Side-chain recognition between a helical minibinder and a DUF7349 protein

The target was a DUF7349 domain-containing protein from Tsarbombavirus, and the sequence used may represent a single domain of it.

Target sequence: MLIHEFFANKTVATYYGQVSFNEKGENDELPVEHQKELAKIDGYTFVDNAPKKAAPKKPASKAKAEDKEDKE

Starting minibinder, 82 residues: QNEDVDDLSDAGVRRVFRQMRRLLRRKRASARMFRIFRVLRNTFLGIYRMFKERGGSRAFLRQILQNIIDTFMEYLAAFLSQ

Co-folded model of the target and the binder:
Amino acid sequence: MLIHEFFANKTVATYYGQVSFNEKGENDELPVEHQKELAKIDGYTFVDNAPKKAAPKKPASKAKAEDKEDKE
Amino acid sequence: QNEDVDDLSDAGVRRVFRQMRRLLRRKRASARMFRIFRVLRNTFLGIYRMFKERGGSRAFLRQILQNIIDTFMEYLAAFLSQ
């Protein structure tokens, strides 16, 4: 999910075409790879907020902790 | 000419944001308005830096600058209508 808090309800030009943001400044239509590239720019944030189809199962402490637990 | 969106030189870009900051000072804008300005400026400057590194369409760069200006003016208008 790509976020820019001040682009709420706007369509903004990007390197990957025009991106439309909802009332919360969120877009989930752009491919994830492109969202991550845009998040390198100040003001854009990428949140790996996978669909909440299931409860958060892996992370106990943080997303980083999941990397450590997966280490095994 | 009210908009410097056609001037994408370093000086033109600096002038746009200097004018926006000056306008906020004249209107005695809130701390929130200055934060909005700062975030929008940093978003554009990040794009501008990438444009210098990657290249790309000047029309694209102009479009994003115009998007930034339009967004700023909308927030300012909302502040002034309080």

The site on the target comprised an aromatic patch at F6 and F7, adjoining H4 and E5; a strand from K10 to A13; the following loop, with T14, Y15 and Y16; and a helix and loop spanning E37 to Y44. The starting binder laid its second helix against target F6, F7, Y15, E37, I41 and D42, while its third helix followed the strand.

All structures and binding effects described here were computed, and none was measured. Each mutant carried one substitution in the binder and was compared with the reference, meaning the best design up to that point.

1. The substitution I47L altered a residue of binder helix 2 that rested against target I41. Relative to the starting design, predicted binding improved. Leucine kept that contact and also reached target T14. Nearby, binder M50 and R54 engaged target Y16, binder F51 exchanged a backbone hydrogen bond to target Y15 for packing, and binder F60 lost contact with target T14 and Y15. Moving the side-chain branch outward probably let the helix fit this loop better. I47L was carried forward.

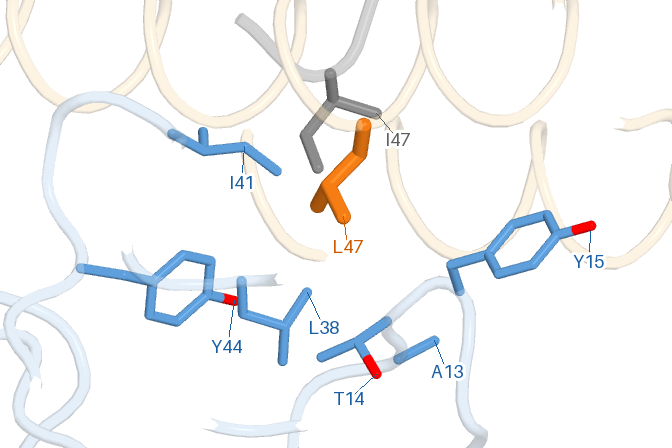
I47L beside target T14, Y15 and I41, with the old side chain gray, the new one orange and target residues blue. The close-ups each come from a single predicted structure, whose polar contacts are dashed; the discussion ignores those that don't recur across predictions.

2. In helix 2, R35Y replaced an arginine that formed a salt bridge with target E5. When placed in the reference, it left predicted binding about where it was. Tyrosine gave up the ion pair and leaned on target F6, so aromatic packing may have offset the loss. R35 was retained.

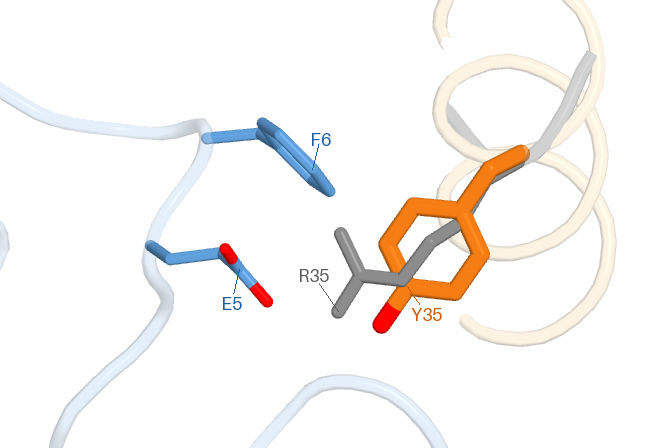
R35Y with target E5 and F6.

3. T71W changed a helix 3 threonine that lay against target F7 and K10. The predicted effect was a large impairment. Tryptophan extended to target T11 and V12, but binder N67 lost its packing on V12 and its hydrogen bond to the target A13 backbone. The bulky indole apparently made its contacts by displacing a neighbour from the strand. T71 stayed.

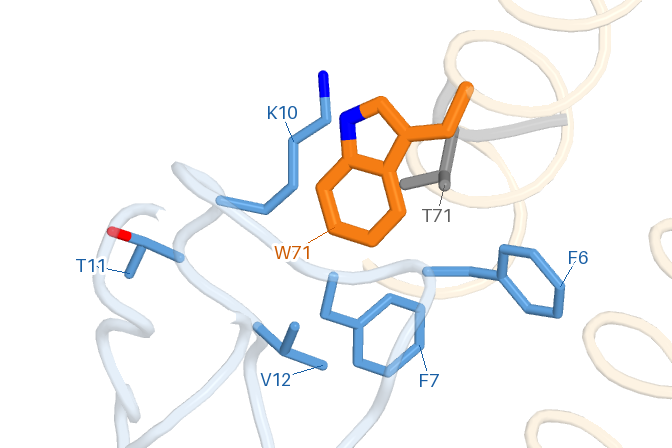
T71W among target F7, K10, T11 and V12.

4. I64T replaced a helix 3 isoleucine in contact with target A13 and T14. What it produced in the model was essentially unaltered binding. Threonine still touched A13 and hydrogen-bonded to its backbone, while binder F51 picked up contact with target T14. These gains may have balanced the smaller nonpolar surface. The reference kept I64.

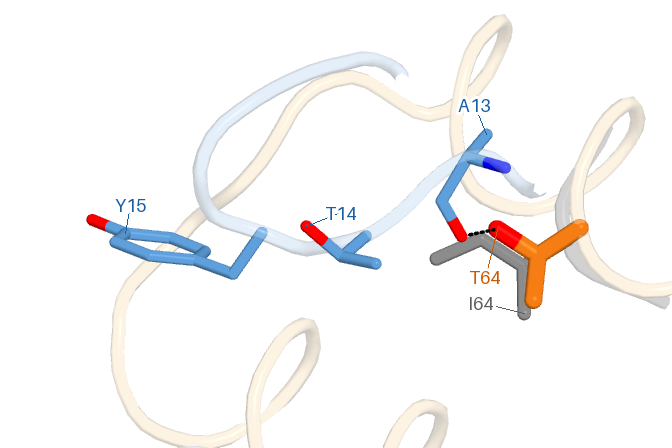
I64T next to target A13, T14 and Y15.

5. Through G46I, the binder was modified at a helix 2 glycine that only grazed target I41, and its predicted affinity fell sharply. Isoleucine pressed against target I41 and D42, but binder L47 parted from target T14, binder M50 from target Y16, and binder R54 from its salt-bridge partner, target E37. The absence of a side chain had probably allowed the helix to approach closely. G46 was kept.

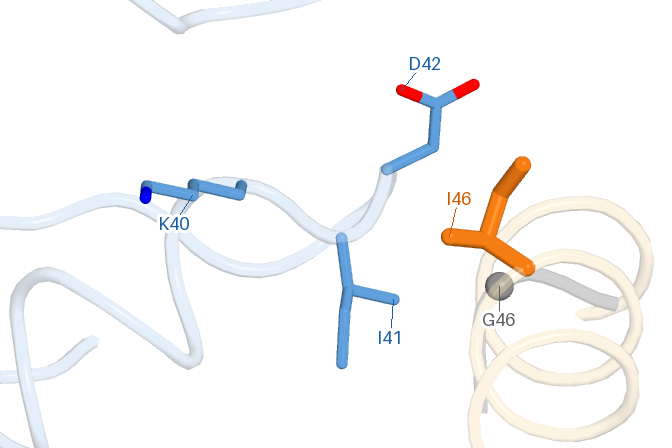
G46I near target K40, I41 and D42, with the old binder overlaid on the new pose.

6. S57A fell in the binder loop between helices 2 and 3, where serine had no lasting contact with the target. Adding it was expected to make binding little different. Alanine likewise stayed clear of the target, consistent with a position outside the interface. The substitution was not adopted.

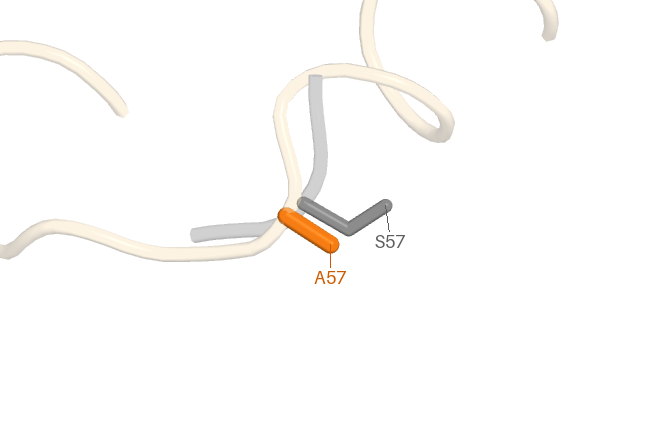
S57A, with no target residue near enough to be drawn.

7. N67D altered the helix 3 asparagine that touched target V12 and hydrogen-bonded to the backbone of target A13. For this mutant, computed binding improved over the reference. Aspartate preserved both interactions, and binder Y75 gained a hydrogen bond to the target F6 backbone. A carboxylate may accept a backbone hydrogen bond more strongly than an amide and may suit the charge of nearby target K10, although the contacts alone did not establish either. N67D joined I47L in the reference.

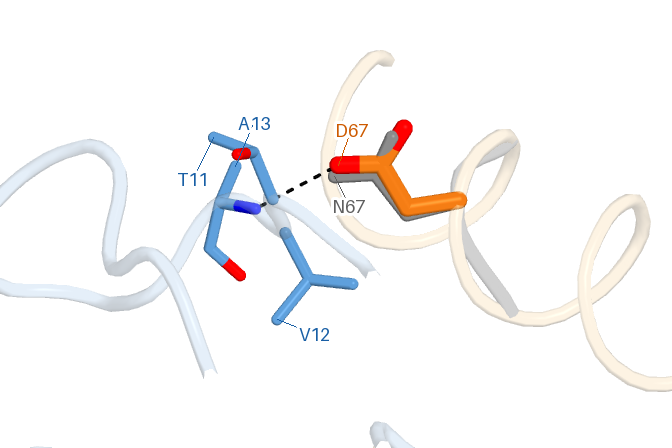
N67D along target T11, V12 and A13, with the old binder overlaid on the new pose.

8. I64A shortened the binder isoleucine lying on target A13 and T14. Introduced into the reference, it left modelled binding much as before. Alanine touched only A13, and the hydrogen bond from binder Y75 to target F6 disappeared. As with threonine, the full bulk of isoleucine appeared dispensable, but removing it brought no advantage and I64 remained.

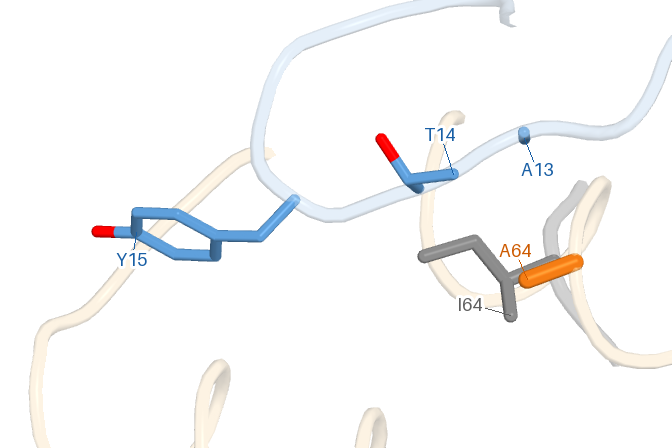
I64A facing target A13, T14 and Y15.

9. I36V trimmed a helix 2 residue that sat against target F6. The predicted result was a wash. Valine still reached F6, which suggested that a somewhat smaller branched hydrocarbon could cover the ring adequately. The reference was unchanged.

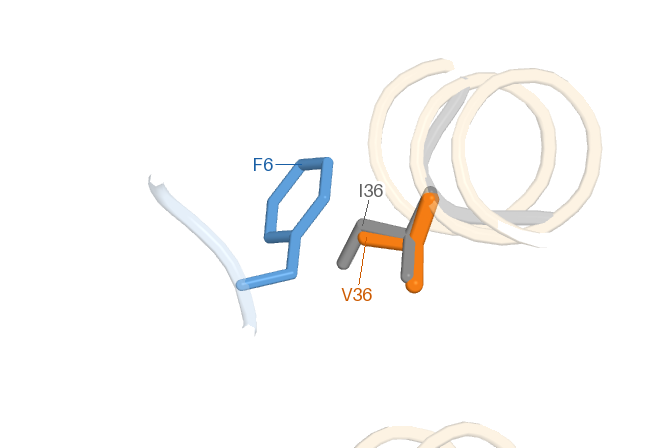
I36V beside target F6.

10. D67L replaced the binder aspartate that contacted target V12 and the backbone of target A13. What it produced was much weaker predicted binding. Leucine maintained the V12 contact but could not form the hydrogen bond, and binder M50, G55 and F60 lost interactions with target Y16, Y15 and G17, respectively. A nonpolar group of similar size probably left the strand backbone without a polar partner. D67 was retained.

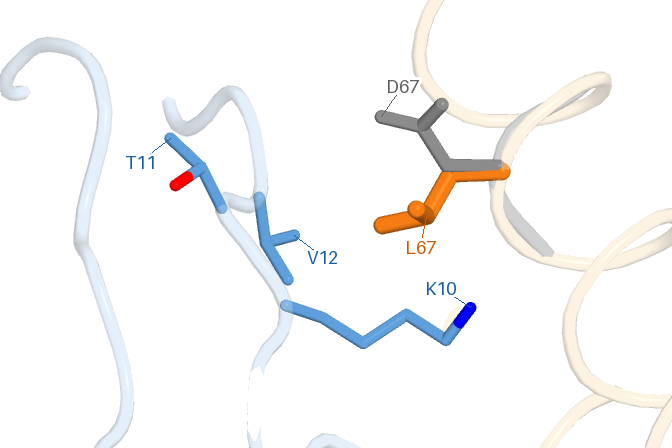
D67L near target K10, T11 and V12, with the old binder overlaid on the new pose.

11. With D67Y, the binder was modified at the same aspartate, opposite target V12 and A13, and its computed affinity fell steeply. Tyrosine lay against both residues and hydrogen-bonded to target Q18, yet the bond to the A13 backbone was again absent. Together with the leucine mutant, this implied that a short, well-placed acceptor mattered more than additional surface or a hydrogen bond elsewhere. Aspartate stayed.

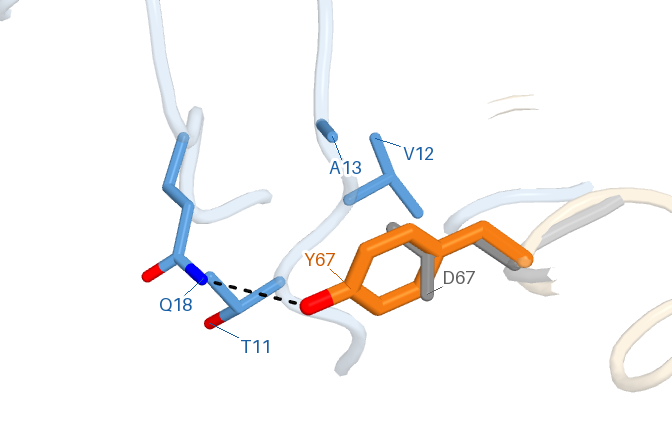
D67Y with target V12, A13 and Q18.

12. I64Q put a polar side chain in place of the binder isoleucine touching target A13 and T14. Adding it was predicted to make no appreciable difference to binding. Glutamine held both contacts and hydrogen-bonded to the T14 backbone, a gain perhaps cancelled by the cost of removing water from the amide. It was not carried forward.

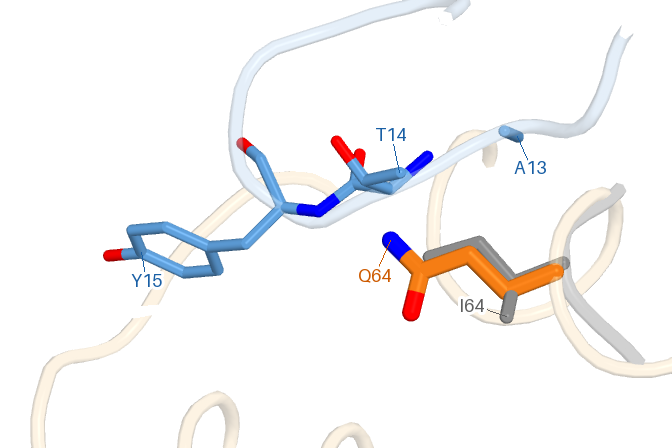
I64Q alongside target A13, T14 and Y15.

13. Y75H changed a helix 3 tyrosine that rested on target F6 and hydrogen-bonded to its backbone. Relative to the reference, predicted binding persisted nearly unchanged. Histidine reproduced both interactions, so a smaller ring with a hydrogen-bond donor seemed an adequate stand-in. The reference kept Y75.

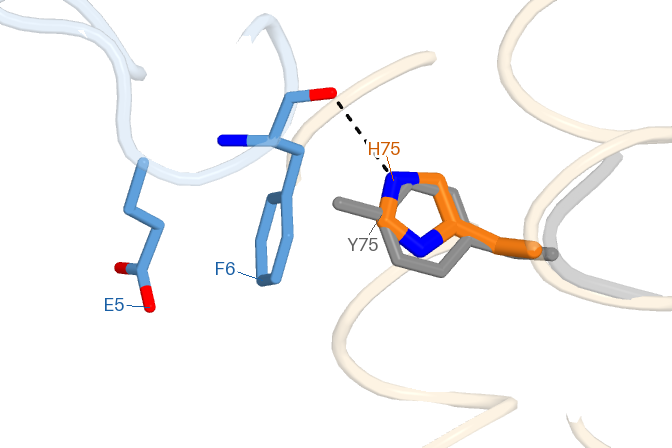
Y75H next to target E5 and F6.

14. F51K replaced a helix 2 phenylalanine packed against target Y15. When placed in the reference, it shifted predicted binding strongly for the worse. Lysine still touched Y15, but hydrogen bonds from binder R54 to target Y16 and from the binder G55 backbone to Y15 were lost. A flexible, charged chain probably supported this tyrosine loop less well than a rigid ring. F51 was retained.

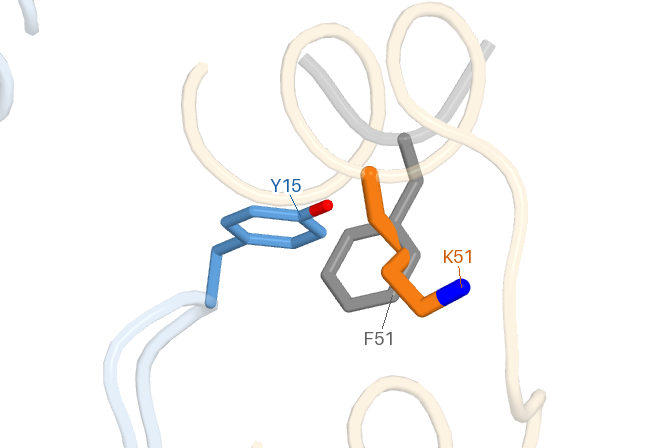
F51K beside target Y15.

15. R35W exchanged the binder arginine that, in the current reference, paired with target E5 and also touched target F6. The prediction was an impairment of binding. Tryptophan kept only the F6 contact. Because tyrosine had shed the same salt bridge without penalty in an earlier reference, that loss was not a sufficient explanation; the larger indole may have been harder to accommodate. R35 stayed.

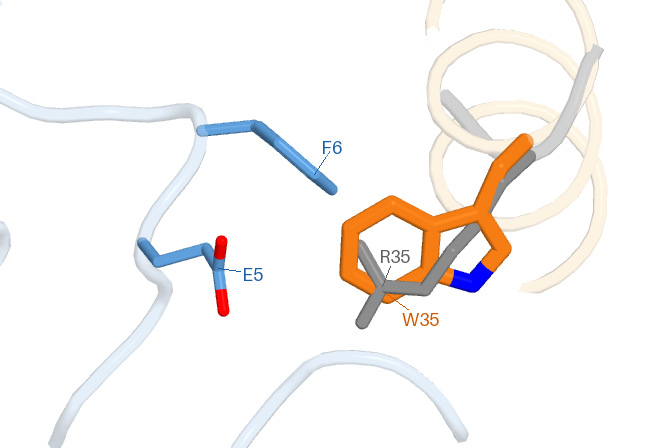
R35W near target E5 and F6.

16. F51T substituted a small polar residue for the binder phenylalanine on target Y15. It produced weaker modelled binding, though the loss was smaller than with lysine. Threonine scarcely reached Y15, and the hydrogen bond from the binder G55 backbone to that residue was again missing. Binder F60 gained contact with target T14 and Y15, apparently without making up for the missing ring. F51 remained.

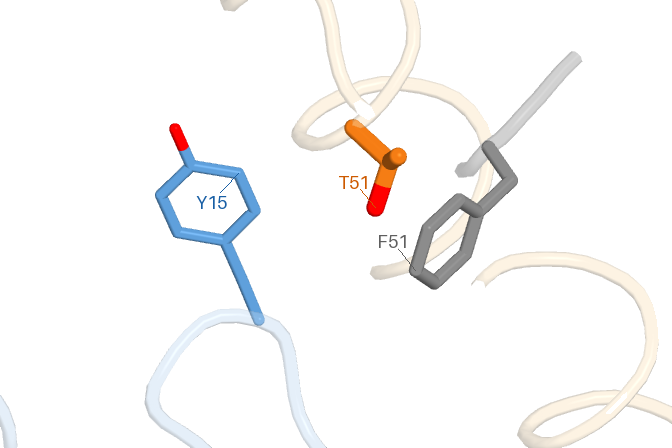
F51T with target Y15.

17. Through F60L, the binder was modified at a helix 3 phenylalanine that by then lay against target A13 and G17, and its predicted affinity rose. Leucine settled on target Y15 instead, joining binder M50 and F51 around that ring. The smaller aliphatic side chain probably fitted beside the tyrosine more readily. F60L was carried forward with I47L and N67D.

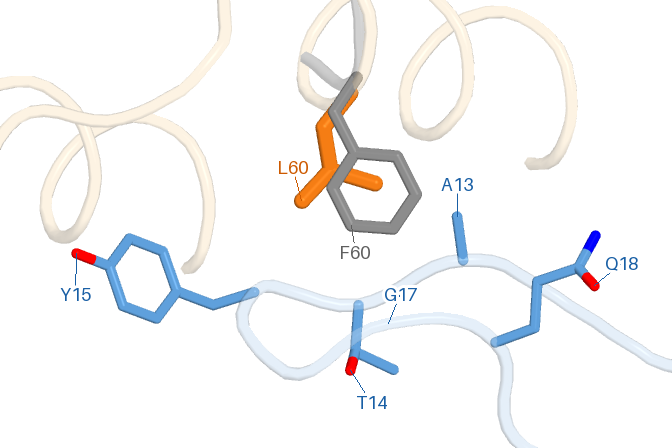
F60L among target A13, T14, Y15 and G17.

18. Y75N removed the binder ring that contacted target F6 and hydrogen-bonded to its backbone. Adding this substitution was expected to leave binding about the same. Asparagine made no persistent contact with the target, suggesting that the interactions at this position contributed little on balance. The reference kept Y75.

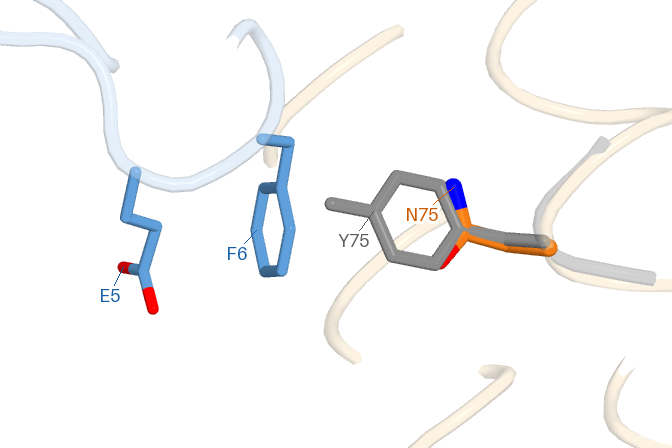
Y75N shown with target E5 and F6.

The best design of the series was mutant 17, which combined I47L, F60L and N67D. Its predicted binding was far better than that of the starting design, and its interface was modelled with confidence.

Final sequence: QNEDVDDLSDAGVRRVFRQMRRLLRRKRASARMFRIFRVLRNTFLGLYRMFKERGGSRALLRQILQDIIDTFMEYLAAFLSQ

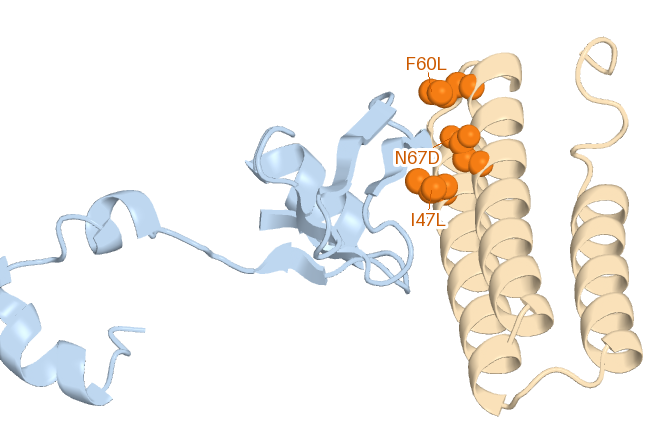
The final complex, with the target pale blue, the binder pale orange and the side chains at I47L, F60L and N67D as orange spheres.

The predictions favored a close nonpolar fit around target T14, Y15 and I41, supplied by binder L47, M50, F51 and L60. Leucine was preferred to isoleucine at 47 and to phenylalanine at 60, whereas position 51 did better with phenylalanine than with lysine or threonine. Along the target strand, they favored aspartate at binder position 67, a short acceptor for the backbone of target A13. The modelled interface also included nonpolar cover for target F6 and F7 from binder V39, L40 and I68, hydrogen bonds from binder T43 to target H4 and D42, and salt bridges from binder R54 and E74 to target E37 and K10, although none of these binder positions was varied.

Binder positions 36, 57, 64 and 75 tolerated the substitutions tried, and position 35 accepted tyrosine but fared worse with tryptophan. The changes most to be avoided were added bulk at G46 or T71, lysine at 51, and side chains at 67 that gave up the backbone hydrogen bond. Against this target, the predictions favored side chains that let both helices stay seated over larger ones that gained contacts at their neighbours' expense.